The target is subunit IIB of a PTS mannose/fructose/sorbose transporter from Bacillota, part of a system that phosphorylates sugars as it imports them.

Target sequence: MTGEKRMKNIKLIRVDDRLIHGQVVTSWITQTGSKKIIIIDDELYENEFLKDVFAAAAPRGIPVEVAKVDQAVQEWKLNEFNGEQVLILLKKVDVLKRLYEQGLHFDSVQIGGLASGPERKPVVKAIGLSEQDAIDLNFLSEYGVNVYFQSMPGEKEISLETVLGKHFKHIKKN

The starting design is a helical minibinder of 79 residues: GMTEKERIKKRIEQLEKNIEIVENILELLDWKVKQLEKKAKRAGYVTKEDLDTIERYKKLMKLLKKQIKIWKKEIKELQ

In silico complex, binder last:
């Protein structure tokens, strides 16, 4: 190997407001070949009980780490998560922008699950976006990040460009 | 700053978030147990490894259900 190695051990960055649930996360671990889950959530980091629960519920043999945003950025800068093959899970879109601005630069991100509600209008099956979500995702896309929507392996990927063009046309004008 | 009403509202919101998380985990564990029980029915027996796993998951599910009841009681008392 002439010095070219895998430049990216982050196998997937997924936004899913349920974090670890059922066959969804297990399927993505299998599809991506991930060996570890890193959940980045400042609030969850402070909850030892829930951290233990997530660790117990993860697929057998898959450790779960919970980190704050700044800690995750530091771990990346220090040694790229110790070279481990990781699946990163986030509950919210704003965490993506915070990670990117602090120096964890990723090439792509999957929006896999965000419940629709008063602030989040549905844009694809099972996924809603708020105005601020769309702004933050567009910011990342302008820096070259491939943002796509996909809940399960085997489903059609839907691009951010399609979603913005259909539901948030006004965002690129500003 | 924060008023007592605002503090109580924030606590209830946190408890509701915790309950939602644990309910999602309960759904996952229940699904895993059902898959192992299906495997055992097809095979006509359960392996020691699978039995140990079912027992661990059922014990964890029991503890999580108890924790949800505790959190729901606290929400009721705060209201």
């Amino acid at each position: 190997m002439t010095g070219e190695k895998r430049m990216k051990n982050i196998k997937l960055i997924r936004v899913d407001d349920r974090l670890i649930h059922g066959q969804v996360v297990t399927s993505w671990i299998t599809q991506t070949g991930s060996k570890k889950i890193i959940i980045i959530d400042d609030e969850l980091y402070e909850n030892e009980f829930l951290k233990d629960v997530f660790a117990a519920a993860a697929p057998r043999g898959i450790p779960v780490e919970v980190a704050k945003v700044d800690q995750a950025v530091q771990e990346w800068k220090l040694n790229e998560f110790n070279g481990e093959q990781v699946l990163i899970l986030l509950k919210k879109v704003d965490v993506l922008k915070r990670l990117y601005e602090q120096g964890l630069h990723f090439d792509s991100v999957q929006i896999g699950g965000l419940a629709s509600g008063p602030e989040r209008k549905p844009v694809v099956k099972a996924i809603g976006l708020s105005e601020q979500d769309a702004i933050d995702l567009n910011f990342l896309s302008e820096y070259g990040v491939n943002v796509y929507f996909q809940s399960m392996p085997g489903e059609k990927e839907i691009s951010l460009e399609t979603v913005l063009g259909k539901h948030f046309k006004h965002i690129k004008k500003n | 700053g924060m008023t007592e009403k605002e503090r109580i509202k924030k606590r209830i919101e946190q408890l509701e978030k915790n309950i939602e998380i644990v309910e999602n985990i309960l759904e996952l564990l229940d699904w895993k147990v059902k898959q192992l029980e299906k495997k055992a029915k097809r095979a006509g027996y359960v392996t020691k490894e699978d039995l140990d796993t079912i027992e661990r998951y059922k014990k964890l599910m029991k503890l999580l259900k108890k924790q949800i009841k505790i959190w729901k009681k606290e929400i009721k008392e705060l209201q």

The site on the target includes a hydrophobic helical face (Phe49, Leu50, Val53, Phe54, Ala56 and Ala57), preceded by Glu43 and Asn47 and followed by a loop carrying Pro59 and Arg60. A second target stretch, from Arg18 to Thr26, completes it. Every structure and every effect on binding described here is computed rather than measured. Each mutant is made from the best design so far and compared with it.

Are the edits E27F and L60I, taken together, bad news for binding?

Result: No, the prediction is neutral. In binder helix 1, Glu27 forms a salt bridge with target Arg18, whereas Phe27 finds no stable partner. In helix 2, residue 60 only grazes target Ala56 as either leucine or isoleucine. The binder also loses contacts with target Leu50 and Arg18, perhaps offset by a new hydrogen bond from its Gln14 to target Glu43. The starting design stays.

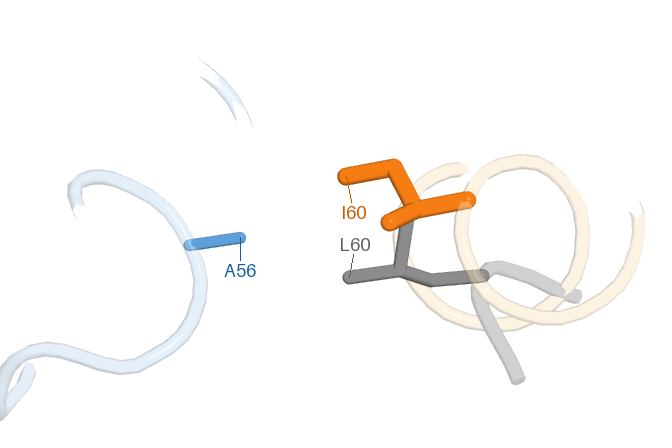
L60I beside target Ala56, with the old side chain gray, the new one orange and the target blue. These views use one predicted model apiece and draw its polar contacts as dashes; the description keeps to bonds found in a majority of the models.

Which is predicted to bind more strongly, the I21R mutant or the best design so far?

Result: The best design so far, so the edit is dropped. Binder Ile21, in helix 1, rests against target Leu50 and Phe54. The mutant cannot be placed reliably on the target, but a long, charged side chain probably suits this greasy patch poorly.

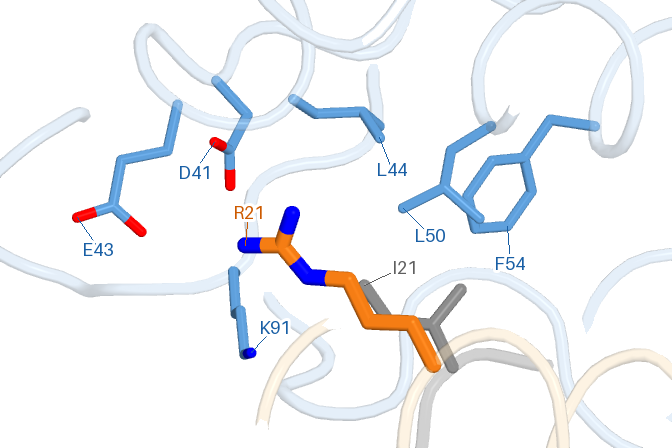
I21R with nearby target residues, including Glu43, Leu50 and Phe54.

Is the mutant with Q14R and I25G an improvement or a regression?

Result: A predicted regression, and neither edit is kept. In binder helix 1, Gln14 only brushes target Glu43, while Ile25 lies against target Val53, Phe54 and Ala57. The mutant's placement is uncertain. Glycine removes a hydrophobic side chain and tends to loosen helices, making it the likelier cause, though the edits are not separated.

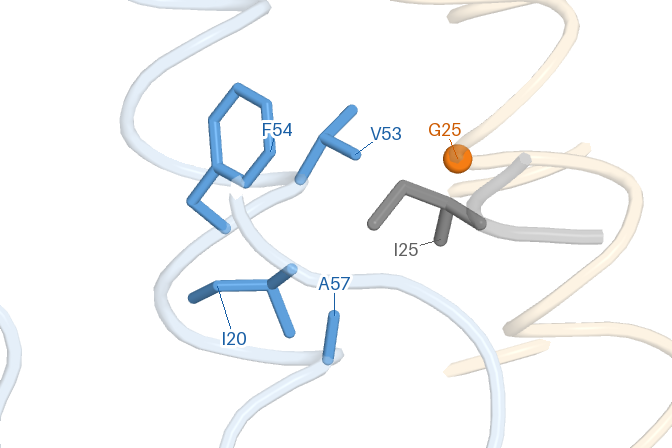
I25G with target Ile20, Val53, Phe54 and Ala57.

Do T53D and Y57F spell trouble for binding?

Result: No, predicted binding rises, and both helix 2 edits are carried forward. Binder Thr53 has no lasting contact, but Asp53 forms a salt bridge with target Arg60, and binder Asp50 joins in. Phe57, like the tyrosine it replaces, just skims target Ala56. Pairing acids with the arginine plausibly explains the gain, although Y57F may contribute.

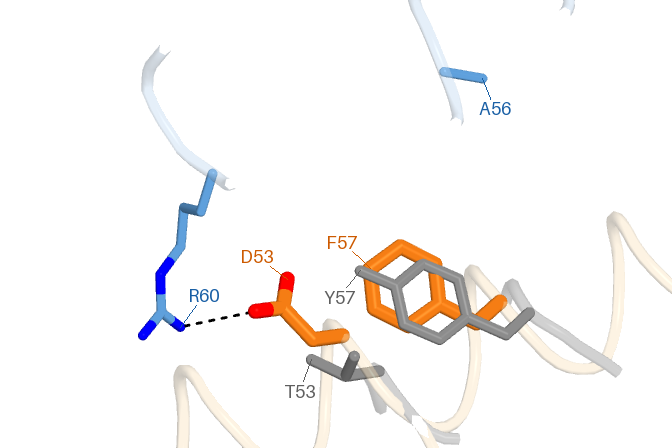
T53D and Y57F with target Ala56 and Arg60.

How does the mutant with I21T and R56K rank against the best design so far?

Result: The mutant is predicted to bind more strongly, and both edits stay. Binder Thr21 keeps isoleucine's contact with target Phe54 but not with Leu50. In helix 2, binder Lys56 gives up arginine's faint touch on target Ala56, and elsewhere binder Asn24 loses its hydrogen bond to target Arg18. These losses do not explain the gain.

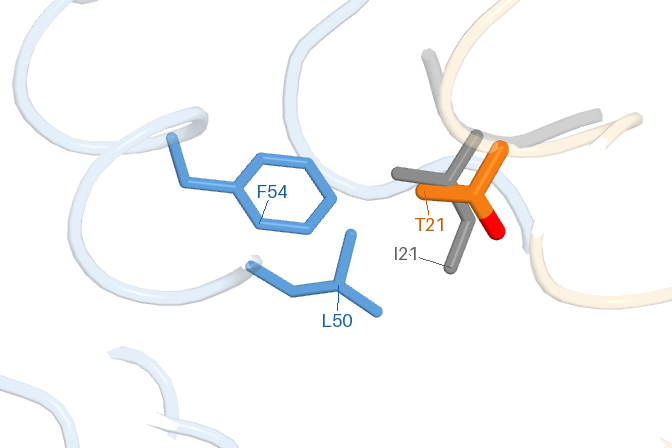
I21T with target Leu50 and Phe54.

For binding, are W31Y and D53T a step forward or back?

Result: A large predicted step back, so both are discarded. Binder Trp31, in helix 1, leans on target Gln23, and binder Asp53 pairs with target Arg60. The mutant has no dependable bound arrangement. Threonine cannot form that salt bridge, a plausible cost, but this pair alone cannot assign the blame.

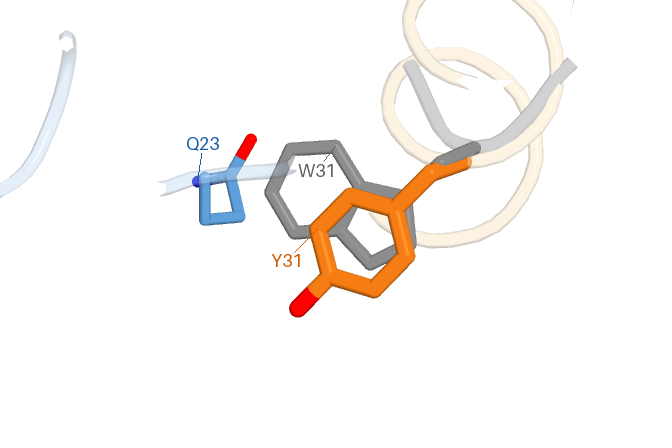
W31Y with target Gln23.

Are Q67F and W71M bad news for binding?

Result: Yes, predicted binding suffers greatly, and neither is kept. Binder Gln67 and Trp71, in helix 2, both lie against target Phe49. Phe67 maintains its contact, but Met71 does not. Helix 1 shifts its contacts too, with gains at target Arg18 and Gly22 that fail to compensate. Losing tryptophan's broad ring may be the main cost.

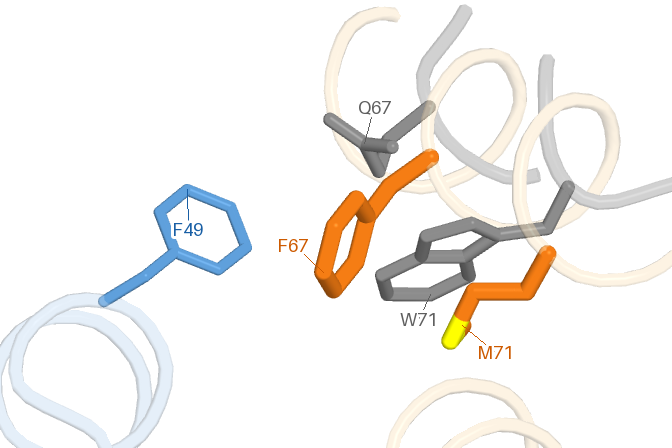
Q67F and W71M with target Phe49.

Which should bind more strongly, W31Y alone or the best design so far?

Result: Neither; they are predicted to be equivalent, and binder Trp31 stays. Tyrosine preserves the aromatic packing against target Gln23 and adds a hydrogen bond to it. This suggests that the earlier drop with W31Y and D53T comes from losing binder Asp53, or from the combination.

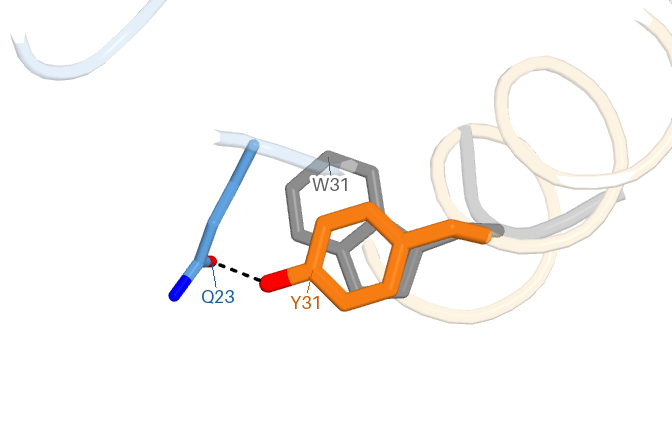
W31Y with target Gln23.

Is L64V an improvement or a regression?

Result: Neither; its computed binding is on par, and it is not adopted. Binder Leu64, in helix 2, spans target Phe49 and Val53, while the shorter valine reaches only Phe49. That contact with Val53 seems dispensable.

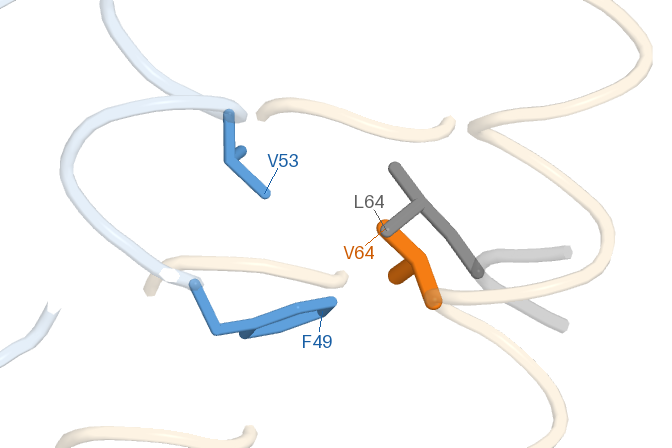
L64V with target Phe49 and Val53.

Does K32Q spell trouble for binding?

Result: No, predicted binding rises sharply, and this becomes the best design so far. In helix 1, binder Gln32 retains lysine's hydrogen bond to the backbone of target Ala57, but nestles against Pro59 instead of Ala57. Binder Lys17, Asn18 and Thr21 gain contacts with target Glu43, Asn47 and Leu50 respectively, while binder Ile25 and Leu28 shed some packing. The shorter, neutral side chain may let the whole helix settle differently.

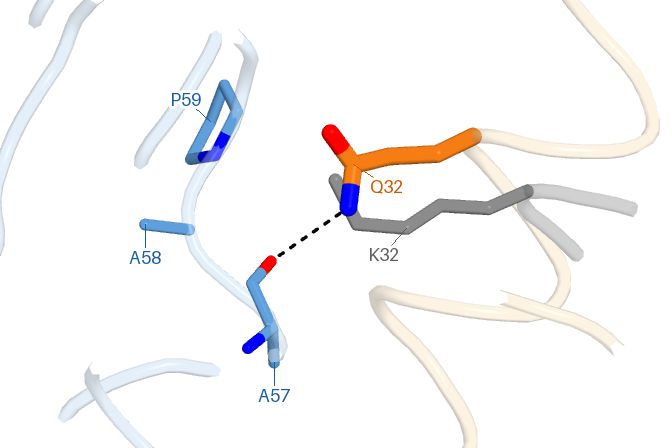
K32Q with target Ala57, Ala58 and Pro59.

How does the mutant with I25L and F57T rank against the best design so far?

Result: The best design so far is predicted to bind far more strongly, and it stands. Binder Leu25 keeps target Phe54 but trades Val53 for Ile20. Binder Thr57 loses phenylalanine's light contact with target Ala56, Ala57 and Ala58, and binder Gln32 lets go of target Ala57 and Pro59. Either edit could be unseating this end of the interface.

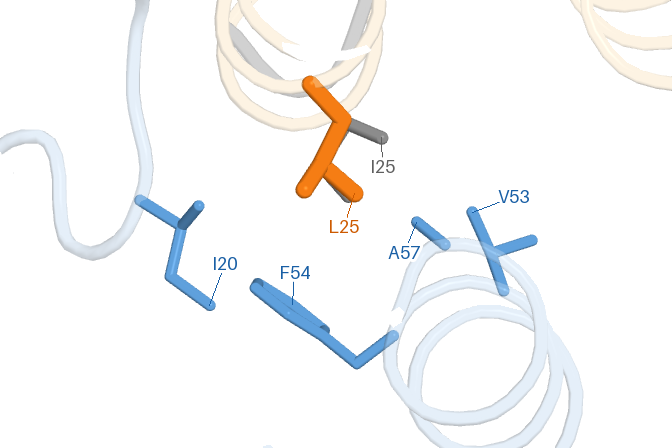
I25L with target Ile20, Val53, Phe54 and Ala57.

Are L28D and Q32K a step forward or back?

Result: A large step back in predicted binding, so neither stays. In helix 1, binder Leu28 sits against target Ile20, whereas Asp28 forms a salt bridge with target Arg18 and contacts His21 and Gly22. Binder Asn24 loses its hydrogen bonds to that arginine, so the new acid may be competing for it. Q32K also undoes a favorable edit and forfeits target Pro59, which could itself account for the drop.

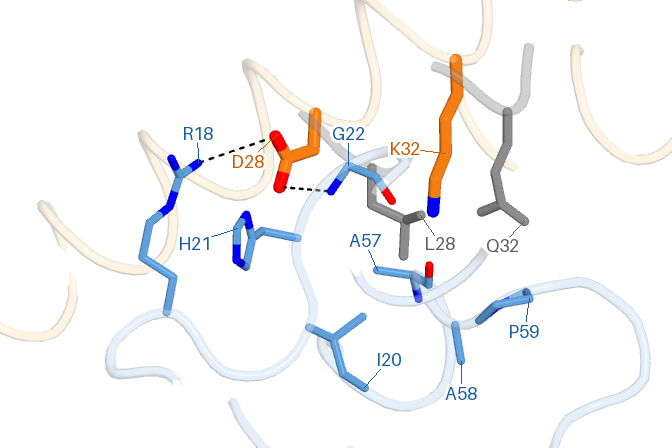
L28D and Q32K with target residues including Arg18, Ile20, Gly22, Ala57 and Pro59.

With binder Gln32 now in place, is W31Y bad news for binding?

Result: No, predicted binding is about the same, and tryptophan is retained. Binder Trp31 now hydrogen-bonds to target Gln23 and covers both Gln23 and Thr26. Tyrosine keeps only the packing against Gln23, which appears to be enough.

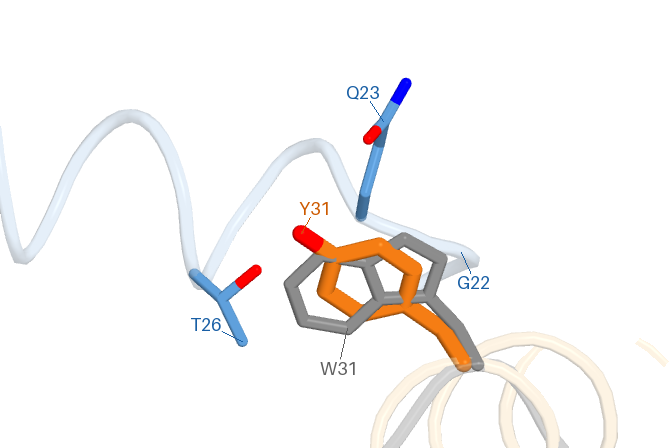
W31Y with target Gly22, Gln23 and Thr26.

Which is expected to bind more strongly, E27H or the best design so far?

Result: The best design so far, by a wide margin, so binder Glu27 stays. Histidine loses the salt bridge to target Arg18, and binder Asn24 loses its hydrogen bonds to the same residue. Since E27F with L60I is tolerated in the starting design, the acid's value apparently depends on the surrounding interface or on what replaces it.

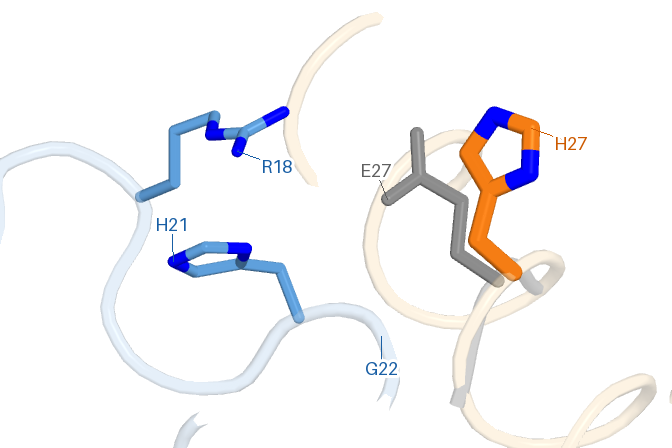
E27H with target Arg18, His21 and Gly22.

Is the mutant with N18T and W31Q an improvement or a regression?

Result: A large predicted regression, and it is set aside. In helix 1, binder Thr18 exchanges asparagine's hydrogen bond to target Asn47 for packing against Leu50. Binder Gln31 hardly reaches target Gly22 and Gln23, and binder Asn24, Gln32 and Leu60 also lose contacts. Both the missing hydrogen bond and the missing ring may matter.

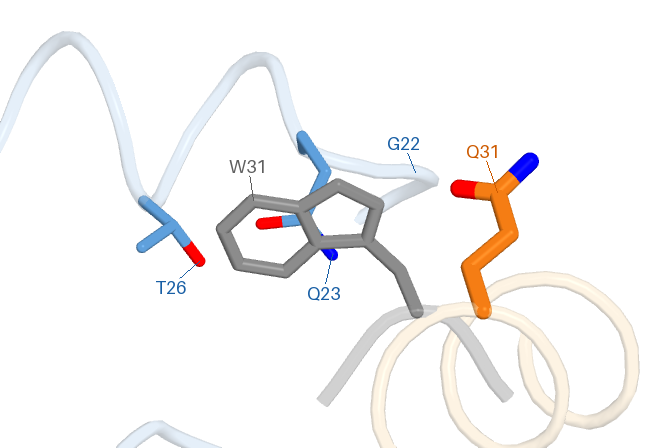
W31Q with target Gly22, Gln23 and Thr26.

Does F57L spell trouble for binding?

Result: Yes, predicted binding falls steeply, so binder Phe57 stays. Its ring only brushes target Ala56, Ala57 and Ala58, and leucine makes no persistent contact. Yet binder Asn18, Asn24 and Gln32 all lose interactions, suggesting that the ring helps hold the binder in position.

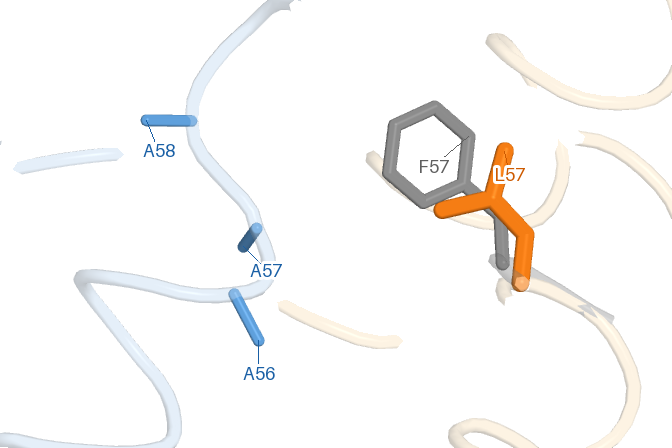
F57L with target Ala56, Ala57 and Ala58.

How does the mutant with N18S and W31L rank against the best design so far?

Result: Its predicted binding is weaker, and it is dropped. Binder Ser18 loses the hydrogen bond to target Asn47 and merely grazes Leu50. Binder Leu31 lies against target Gly22 and Gln23, without tryptophan's hydrogen bond or its reach to Thr26. Binder Asn24 also releases the backbone of target Arg18. The lost polar contacts may explain the decline, but neither edit is isolated.

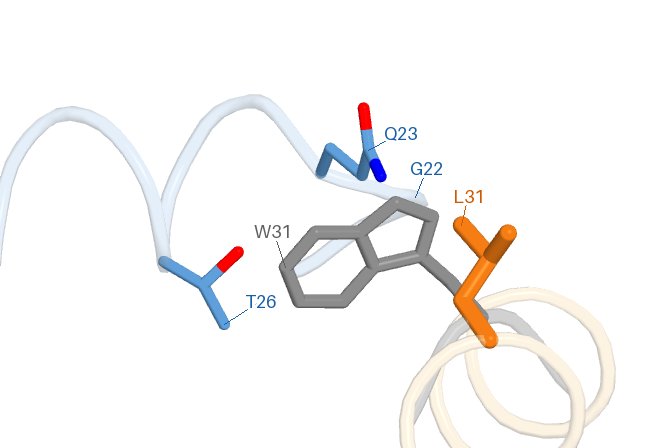
W31L with target Gly22, Gln23 and Thr26.

Are I25L and L60I an improvement or a regression?

Result: A predicted regression, and neither is kept. Binder Leu25 adds target Ile20 to Val53 and Phe54, while binder Ile60 keeps target Ala56 but loses Ala57. Both mutants containing I25L fare worse, hinting that isoleucine's shape fits better, though each carries another edit.

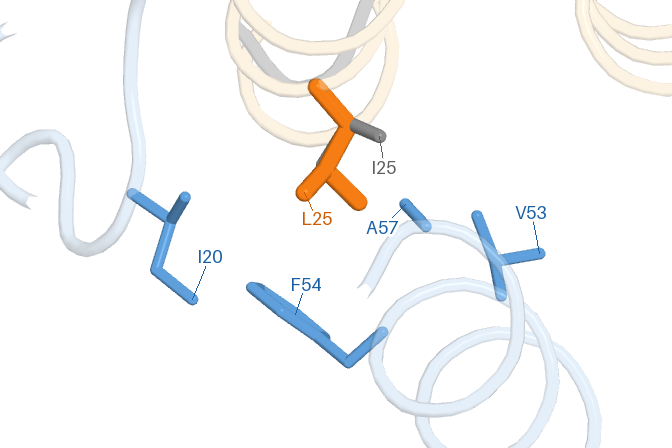
I25L with target Ile20, Val53, Phe54 and Ala57.

The best design overall carries I21T, K32Q, T53D, R56K and Y57F. It is predicted to bind far better than the start, with a confidently modelled interface.

Final sequence: GMTEKERIKKRIEQLEKNIETVENILELLDWQVKQLEKKAKRAGYVTKEDLDDIEKFKKLMKLLKKQIKIWKKEIKELQ

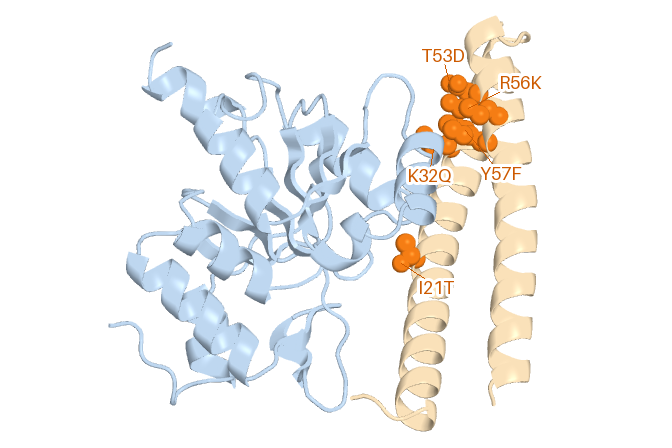
The final complex, with the target pale blue, the binder pale orange and side chains that differ from the start as orange spheres.

The predictions favor a binder that covers the target's hydrophobic helix and pairs with the charges around it. Binder Thr21 and Ile25 cover target Leu50, Val53 and Phe54, binder Leu29 and Leu60 meet target Ala57, and binder Gln67 and Trp71 meet target Phe49. At the edges, binder Asn24 and Glu27 hold target Arg18, binder Asp50 and Asp53 pair with target Arg60, and binder Lys17 and Asn18 engage target Glu43 and Asn47.

Single edits give the clearest support for glutamine at binder position 32, phenylalanine over leucine at 57 and, in the final setting, glutamate at 27. Position 31 accepts tryptophan or tyrosine, and 64 accepts leucine or valine. The predictions argue against arginine at 21 and, less certainly because the edits come in pairs, against replacing Asn18, Ile25, Asp53 or Trp71, putting an acid at 28, or removing the aromatic ring at 31.